User: The target is a bacterial protein of the polyketide cyclase / dehydrase and lipid transport family.

Target sequence: MSEASKSKVTIEVPAATVRELLFDLAGYPSWTTSIKSVTPDETGSDGRPTKVTMVIDAGVMKDRVTLSYDWSKVPESVSFSLEEADLLTEMSGSYLISDNGDDTTDVTYELVVKVSMPVPEMMRKKTEQSTVDLALSQLKKRAEA

Starting minibinder: PSPEILRALFLRWAAYTARVIKEYKDKYGDDDDGDDEDAAEDKAFYLEAKSWHFVVLRELRAQ

In silico complex, binder last:
């Protein structure tokens, strides 16, 4: 169904600048409030991490997660899905990066997050959407700084 | 998940729902009734948070 939370932001810098931040997973703790650490567990032949463990602290969503990353559609897109977590049962999402041709960049972020307790759907969805919005806001702020 | 991890999760939800309840009452007062479309959406969320808050507190007491 219509289950993913999704937002789009226009960032007033070239796409290469956005990709430098977004594809550098190890840098995430320095500019996001929610990702406290990133440990690359496996790395592909291109040097990009294909499996990472993240410590996430987003209010009610605190967990240690292991994510699989799919880099096969770079530079336009990167996606991830959950392999293992202490509390989460689903965490999958994708970034789509569109070069507007005028030194601005559109980034679309989609995310599904589910936890192992029966959270009311309105609350689950609102916290999921807030996570998407915050991630894009922080990416924009960092990229334009 | 371990009992300690579950307890921590329930405590975070209790704090979050308490904040939602407080913010709604601060905005609309104790009558918890609004007249427009935004207020109706806020009220629906508030009622769900209030209901979930009691469920979470009950689970915490059972531990």
């Amino acid at each position: 169904m219509s289950e993913a939370s999704k937002s789009k932001v226009t960032i007033e810098v070239p796409a290469a600048t956005v990709r430098e931040l977004l594809f550098d997973l190890a840098g995430y703790p320095s500019w996001t409030t929610s990702i406290k650490s990133v440990t690359p567990d496996e790395t592909g032949s291109d040097g990009r991490p294909t499996k990472v463990t993240m410590v996430i602290d987003a209010g009610v969503m605190k967990d240690r997660v292991t994510l699989s990353y799919d880099w096969s559609k770079v530079p336009e897109s990167v996606s991830f899905s959950l392999e293992e977590a202490d509390l989460l049962t689903e965490m999958s999402g994708s970034y789509l990066i569109s070069d507007n041709g005028d030194d601005t960049t559109d980034v679309t972020y989609e995310l599904v997050v589910k936890v192992s307790m029966p959270v009311p759907e309105m609350m689950r969805k609102k916290t999921e959407q807030s996570t998407v919005d915050l991630a894009l806001s922080q990416l924009k702020k960092r990229a334009e700084a | 998940p371990s009992p300690e991890i579950l307890r921590a999760l329930f405590l975070r939800w209790a704090a979050y729902t308490a904040r939602v309840i407080k913010e709604y009452k601060d905005k609309y007062g104790d009558d918890d009734d609004g007249d427009d479309e935004d207020a109706a959406e806020d009220k629906a969320f508030y009622l769900e948070a209030k209901s979930w808050h009691f469920v979470v507190l009950r689970e915490l007491r059972a531990q």

Expert: All structures and binding effects here are model predictions, so experiments might show something different.

User: In the first candidate, binder Phe10, which rests on target Met117, becomes tyrosine. Is p.Phe10Tyr harmful or helpful?

Expert: Helpful, the prediction suggests, and the change is kept. Tyr10 still meets Met117, while binder Tyr16 and Thr17 lose touch with target Met123. These contacts do not explain the gain.

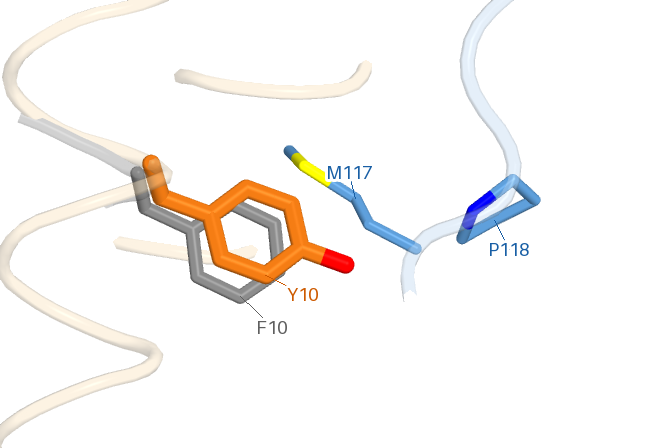
The change p.Phe10Tyr beside target Met117 and Pro118, with the old side chain gray, the new one orange and target residues blue. Only one of the repeated predictions is pictured each time, with dashes for its possible hydrogen bonds; a bond that most other predictions lack is treated as absent in the text.

User: Binder Arg12 lies against target Val60 and Lys62 and hydrogen-bonds to the Val60 backbone. Does p.Arg12Pro improve complementarity at the interface?

Expert: No, predicted binding worsens, so arginine stays. Pro12 retains only the packing against Val60, and contacts shift elsewhere. Losing arginine's long, hydrogen-bonding side chain probably matters, and proline may also strain the first helix.

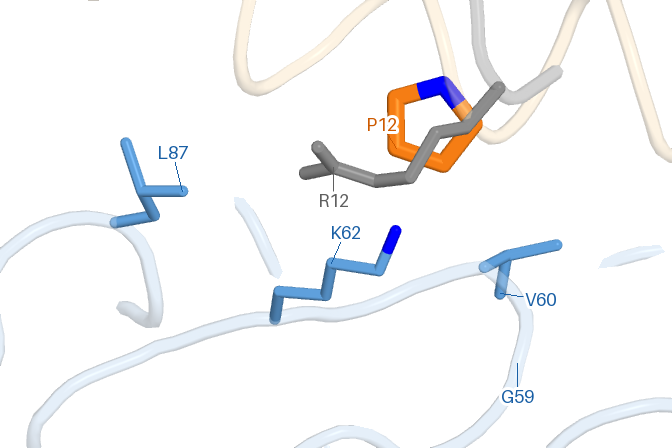
The change p.Arg12Pro with target Gly59, Val60, Lys62 and Leu87.

User: Binder Trp13 sits among target Val60, Met117, Val119 and Met123. Is the binder improved by p.Trp13Phe?

Expert: It appears not; modelled binding is far worse, and tryptophan remains. The candidate cannot be placed reliably on the target. Perhaps the smaller ring fails to span this broad hydrophobic patch.

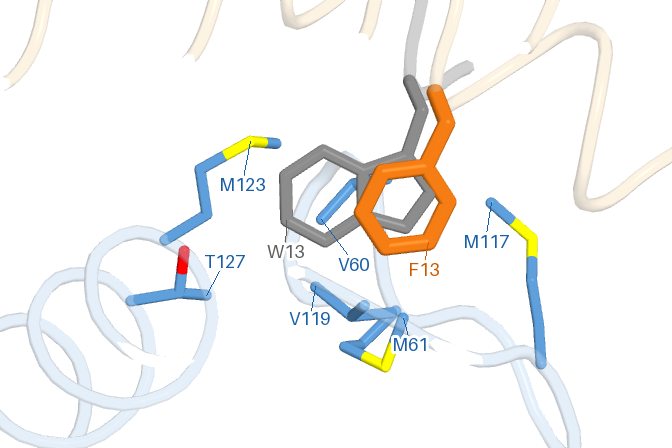
The change p.Trp13Phe amid target Val60, Met117, Val119 and Met123.

User: Binder Leu6 only grazes target Ser116. Is p.Leu6Arg harmful or helpful?

Expert: Neither, apparently: the prediction hardly moves, and leucine stays. Arg6 likewise just brushes Ser116, although binder Tyr16 and Thr17 regain target Met123. This position seems peripheral enough to tolerate a charge.

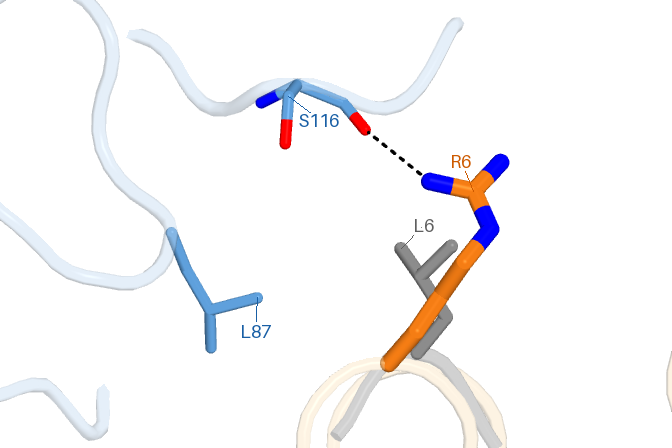
The change p.Leu6Arg near target Leu87 and Ser116.

User: Binder Ile5, early in the first helix, leans on target Leu87. Does p.Ile5Leu improve the fit?

Expert: Yes, predicted binding improves, making this the best design so far. Leu5 touches target Asp86 as well as Leu87. Binder Leu9 gains target Val115, and binder Tyr16 and Thr17 return to target Met123. Leucine suits a helix better than beta-branched isoleucine does, which may help seat this segment.

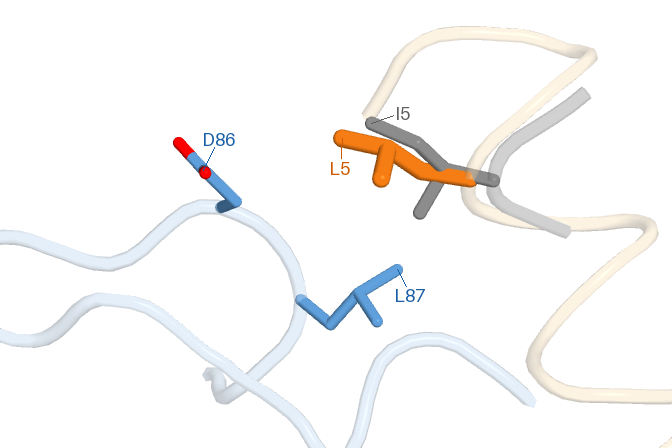
The change p.Ile5Leu beside target Asp86 and Leu87.

User: Binder Ala49, in the second helix, contacts target Met123. Is the binder improved by p.Ala49Leu?

Expert: It appears not; computed binding worsens, so alanine is retained. Leu49 still touches Met123, but binder Tyr16 and Thr17 no longer do. The extra bulk probably holds that methionine away from the first helix.

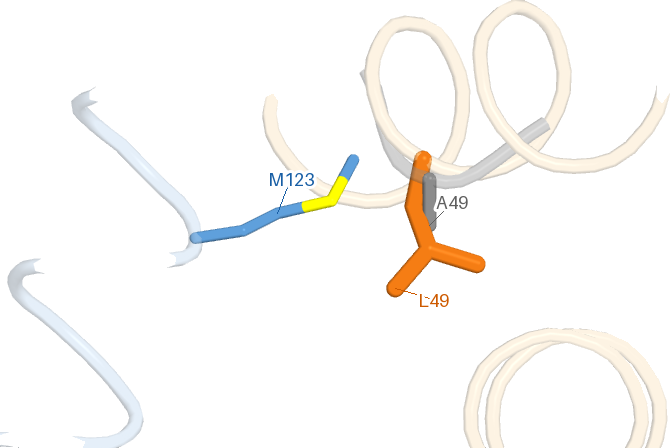
The change p.Ala49Leu next to target Met123.

User: Binder Glu41, also in the second helix, has no consistent contact with the target. Is p.Glu41Pro harmful or helpful?

Expert: Neither, by prediction, and the change is not kept. Pro41 also makes no steady contact, while binder Glu48 loses target Met122. Proline often disrupts helices, but any distortion here may be too far from the interface to matter much.

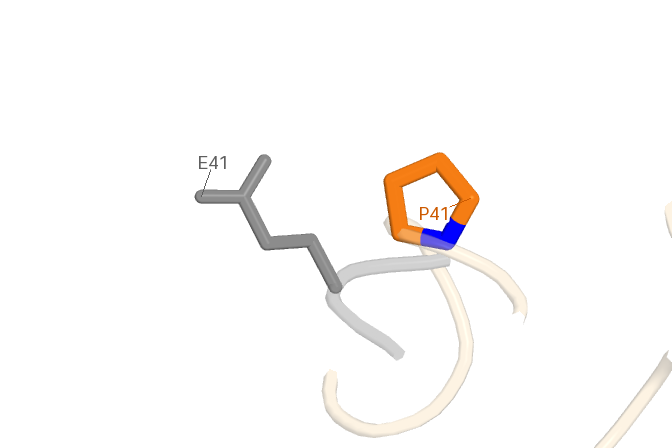
The change p.Glu41Pro, with no target residue close enough to draw.

User: Binder Trp52 covers the target loop from Met117 through Pro120, plus Met123. Does p.Trp52Tyr improve complementarity?

Expert: Yes, modelled binding improves, and the change carries forward. Tyr52 keeps those contacts and adds a hydrogen bond to the backbone of target Pro118. The likely advantage is a ring that still covers the nonpolar loop, with a hydroxyl that can pair with its backbone.

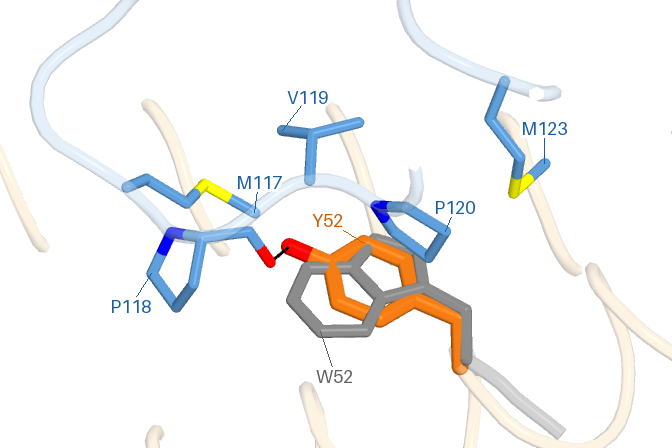
The change p.Trp52Tyr against target Met117 through Pro120 and Met123.

User: Binder Tyr52 now supplies that packing and hydrogen bond. Is the binder improved by p.Tyr52Ser?

Expert: It appears not; predicted binding weakens, and tyrosine stays. Ser52 reaches only target Pro120, without the hydrogen bond. Binder Trp13 and Tyr16 also lose target Thr127, and binder Thr17 loses target Met123. A hydroxyl seems insufficient without the ring's reach and surface.

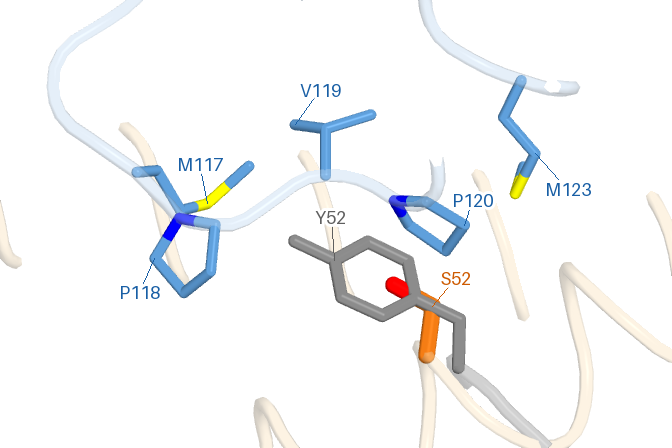
The change p.Tyr52Ser against target Met117 through Pro120 and Met123.

User: Binder Tyr16 nestles against target Val60, Met123 and Thr127. Is p.Tyr16Lys harmful or helpful?

Expert: Very harmful, according to the prediction, so it is dropped. Lys16 holds only Val60. Binder Trp13 loses target Thr127, binder Tyr52 loses target Met117, and binder Arg12 nears the like charge of target Lys62, though binder Glu48 gains a hydrogen bond to the Met123 backbone. A flexible, charged chain probably cannot bridge this largely nonpolar surface as the ring does.

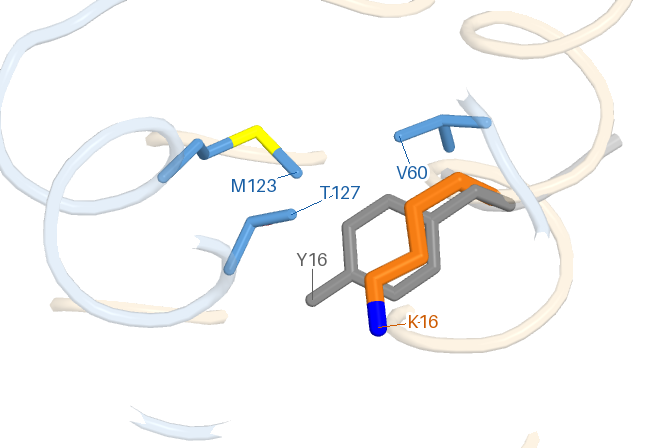
The change p.Tyr16Lys among target Val60, Met123 and Thr127.

User: In the best design so far, binder Arg12 forms a salt bridge with target Asp57, hydrogen-bonds to the target backbone at Gly59, and touches Val60 and Met61. Does p.Arg12Tyr improve the fit?

Expert: No, computed binding is far worse, and arginine remains. Tyr12 keeps only Val60. Like proline, it loses arginine's polar interactions, which suggests that packing alone is not enough here.

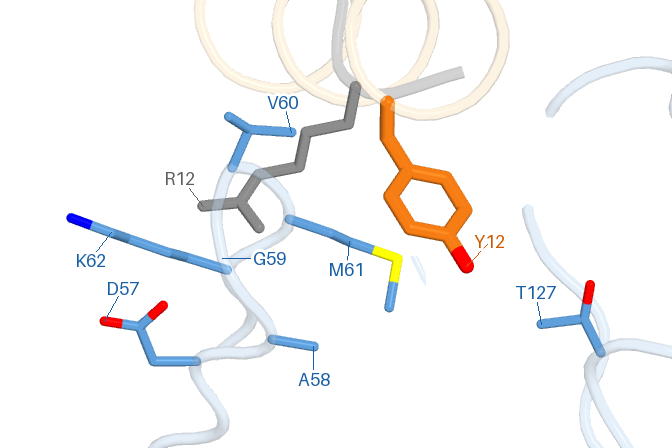
The change p.Arg12Tyr with target Asp57 through Lys62 and Thr127.

User: Binder Phe45 lies on the target helix at Met122, Met123 and Lys126. Is the binder improved by p.Phe45Tyr?

Expert: It appears so; predicted binding strengthens, and this becomes the best design so far. Tyr45 has the same partners, so the contacts leave the gain unexplained. A more polar ring might suit the surroundings of Lys126.

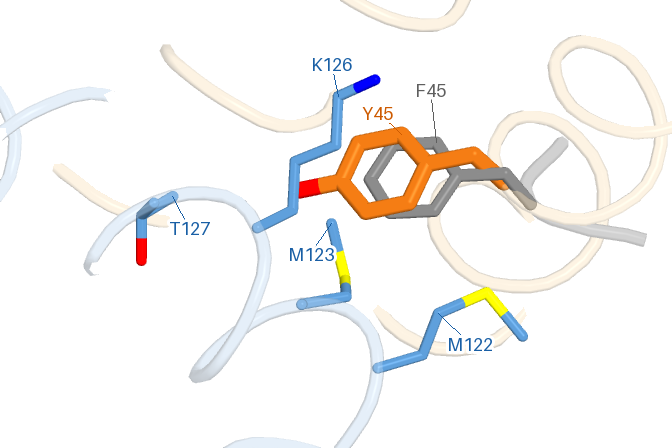
The change p.Phe45Tyr beside target Met122, Met123, Lys126 and Thr127.

User: Binder Pro1, just ahead of the first helix, rests on target Leu87. Is p.Pro1Tyr harmful or helpful?

Expert: Harmful in the model, so proline stays. Tyr1 leaves Leu87 and only skims target Asp86. The compact proline ring may tuck against the leucine more easily.

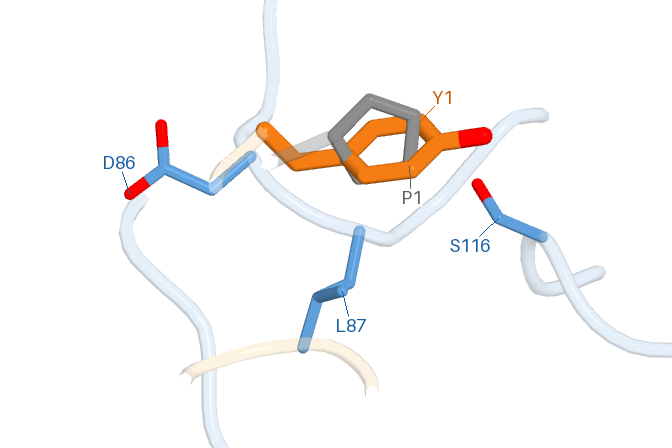
The change p.Pro1Tyr near target Asp86, Leu87 and Ser116.

User: Binder Leu5 touches target Asp86 and Leu87. Does p.Leu5Ala improve complementarity?

Expert: No, predicted binding is essentially unchanged, and leucine is retained. Ala5 meets only Leu87, so the Asp86 contact looks dispensable. Alanine and leucine both favor helices, which fits the idea that helix preference matters more here than size.

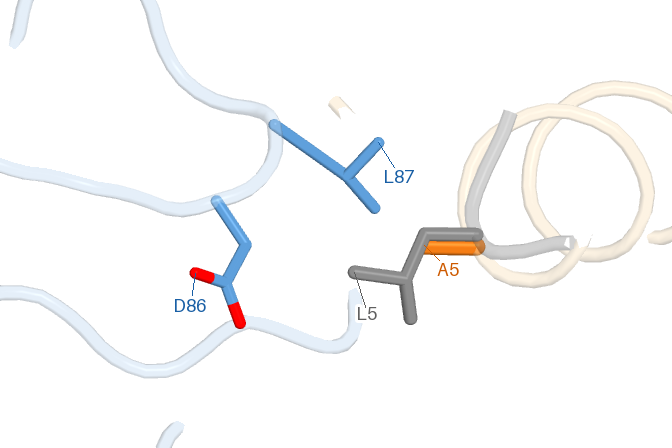
The change p.Leu5Ala beside target Asp86 and Leu87.

User: Binder Leu9 sits against target Leu87, Val115 and Met117. Is the binder improved by p.Leu9Glu?

Expert: It appears not; the prediction is about the same, and leucine stays. Glu9 keeps Leu87 and Met117 but not Val115. Binder Arg12 loses a hydrogen bond to the backbone of target Lys62, and binder Tyr52 loses Met117. Glutamate's carbon stem may preserve enough of the packing.

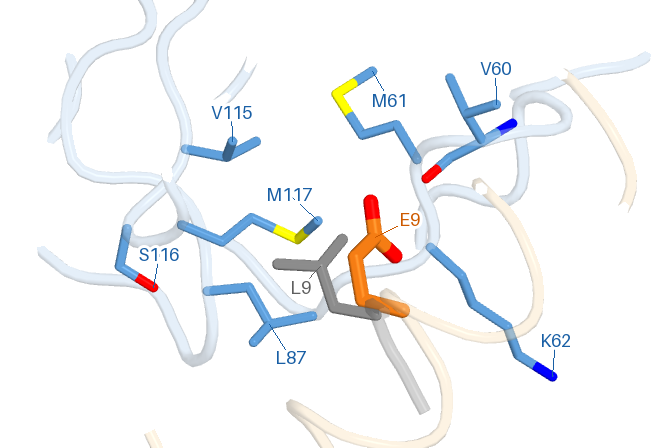
The change p.Leu9Glu with target Lys62, Leu87, Val115 and Met117.

User: Binder Thr17 contacts target Met123. Is p.Thr17Trp harmful or helpful?

Expert: Severely harmful, the prediction suggests, so threonine remains. No trustworthy arrangement of the complex emerges, leaving the new contacts unknown. Tryptophan is probably too large for the space beside Met123.

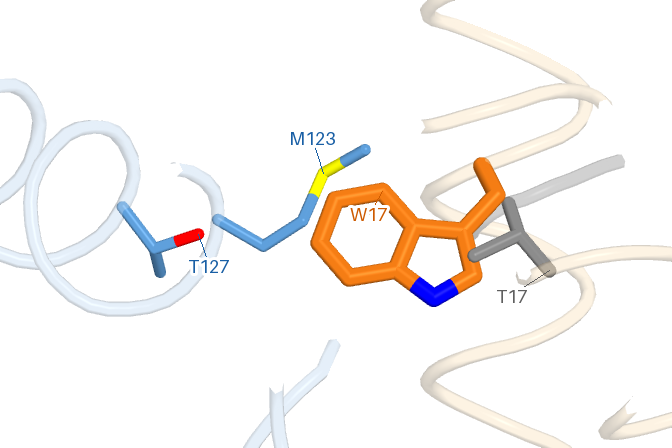
The change p.Thr17Trp near target Met123 and Thr127.

User: Binder Ala49 also touches target Met123. Does p.Ala49Glu improve the fit?

Expert: No, modelled binding is far worse, and alanine stays. How this candidate would sit on the target is uncertain. Together with the leucine result, this suggests a tight space, where burying a charge adds a further cost.

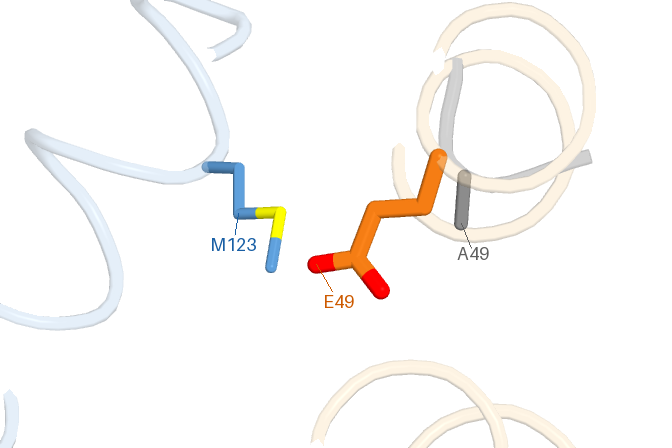
The change p.Ala49Glu next to target Met123.

User: Which design is best overall?

Expert: The one carrying p.Ile5Leu/p.Phe10Tyr/p.Phe45Tyr/p.Trp52Tyr. It is predicted to bind far better than the start, and its interface is modelled with confidence.

Its sequence: PSPELLRALYLRWAAYTARVIKEYKDKYGDDDDGDDEDAAEDKAYYLEAKSYHFVVLRELRAQ

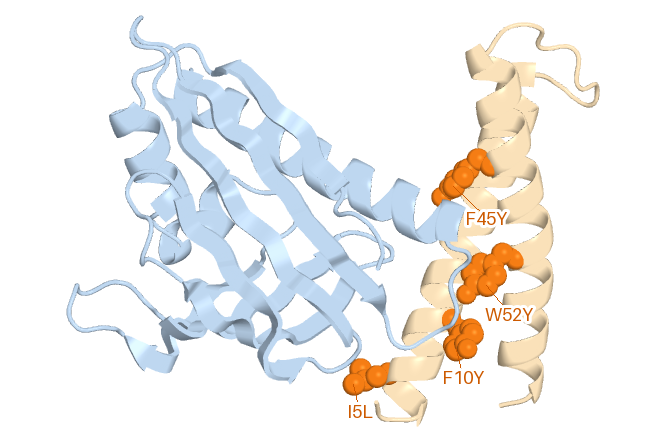
The whole final complex, with the target pale blue, the binder pale orange and side chains that differ from the start as orange spheres.

User: What does this target want from a binder?

Expert: The predictions favor aromatic rings over the target's hydrophobic surface at Val60, Met117 through Pro120, and Met123. On the binder, that means a broad tryptophan at 13 and tyrosines at 16, 45 and 52, the last hydrogen-bonding to the backbone of target Pro118. Tyrosine is also preferred to phenylalanine at binder position 10.

Beside target Met123, they favor small residues, such as binder Thr17 and Ala49. Binder Arg12 supplies polar contacts to the target stretch from Asp57 to Lys62, although its partners vary between models. Near target Leu87, the preference is for binder Pro1 and a helix-friendly residue at 5. Binder positions 6, 9 and 41 each tolerate the one change tried.

On the binder, the predictions argue against shrinking the ring at 13, removing it at 16 or 52, replacing Arg12 with proline or tyrosine, adding bulk at 1, 17 or 49, and placing a negative charge at 49.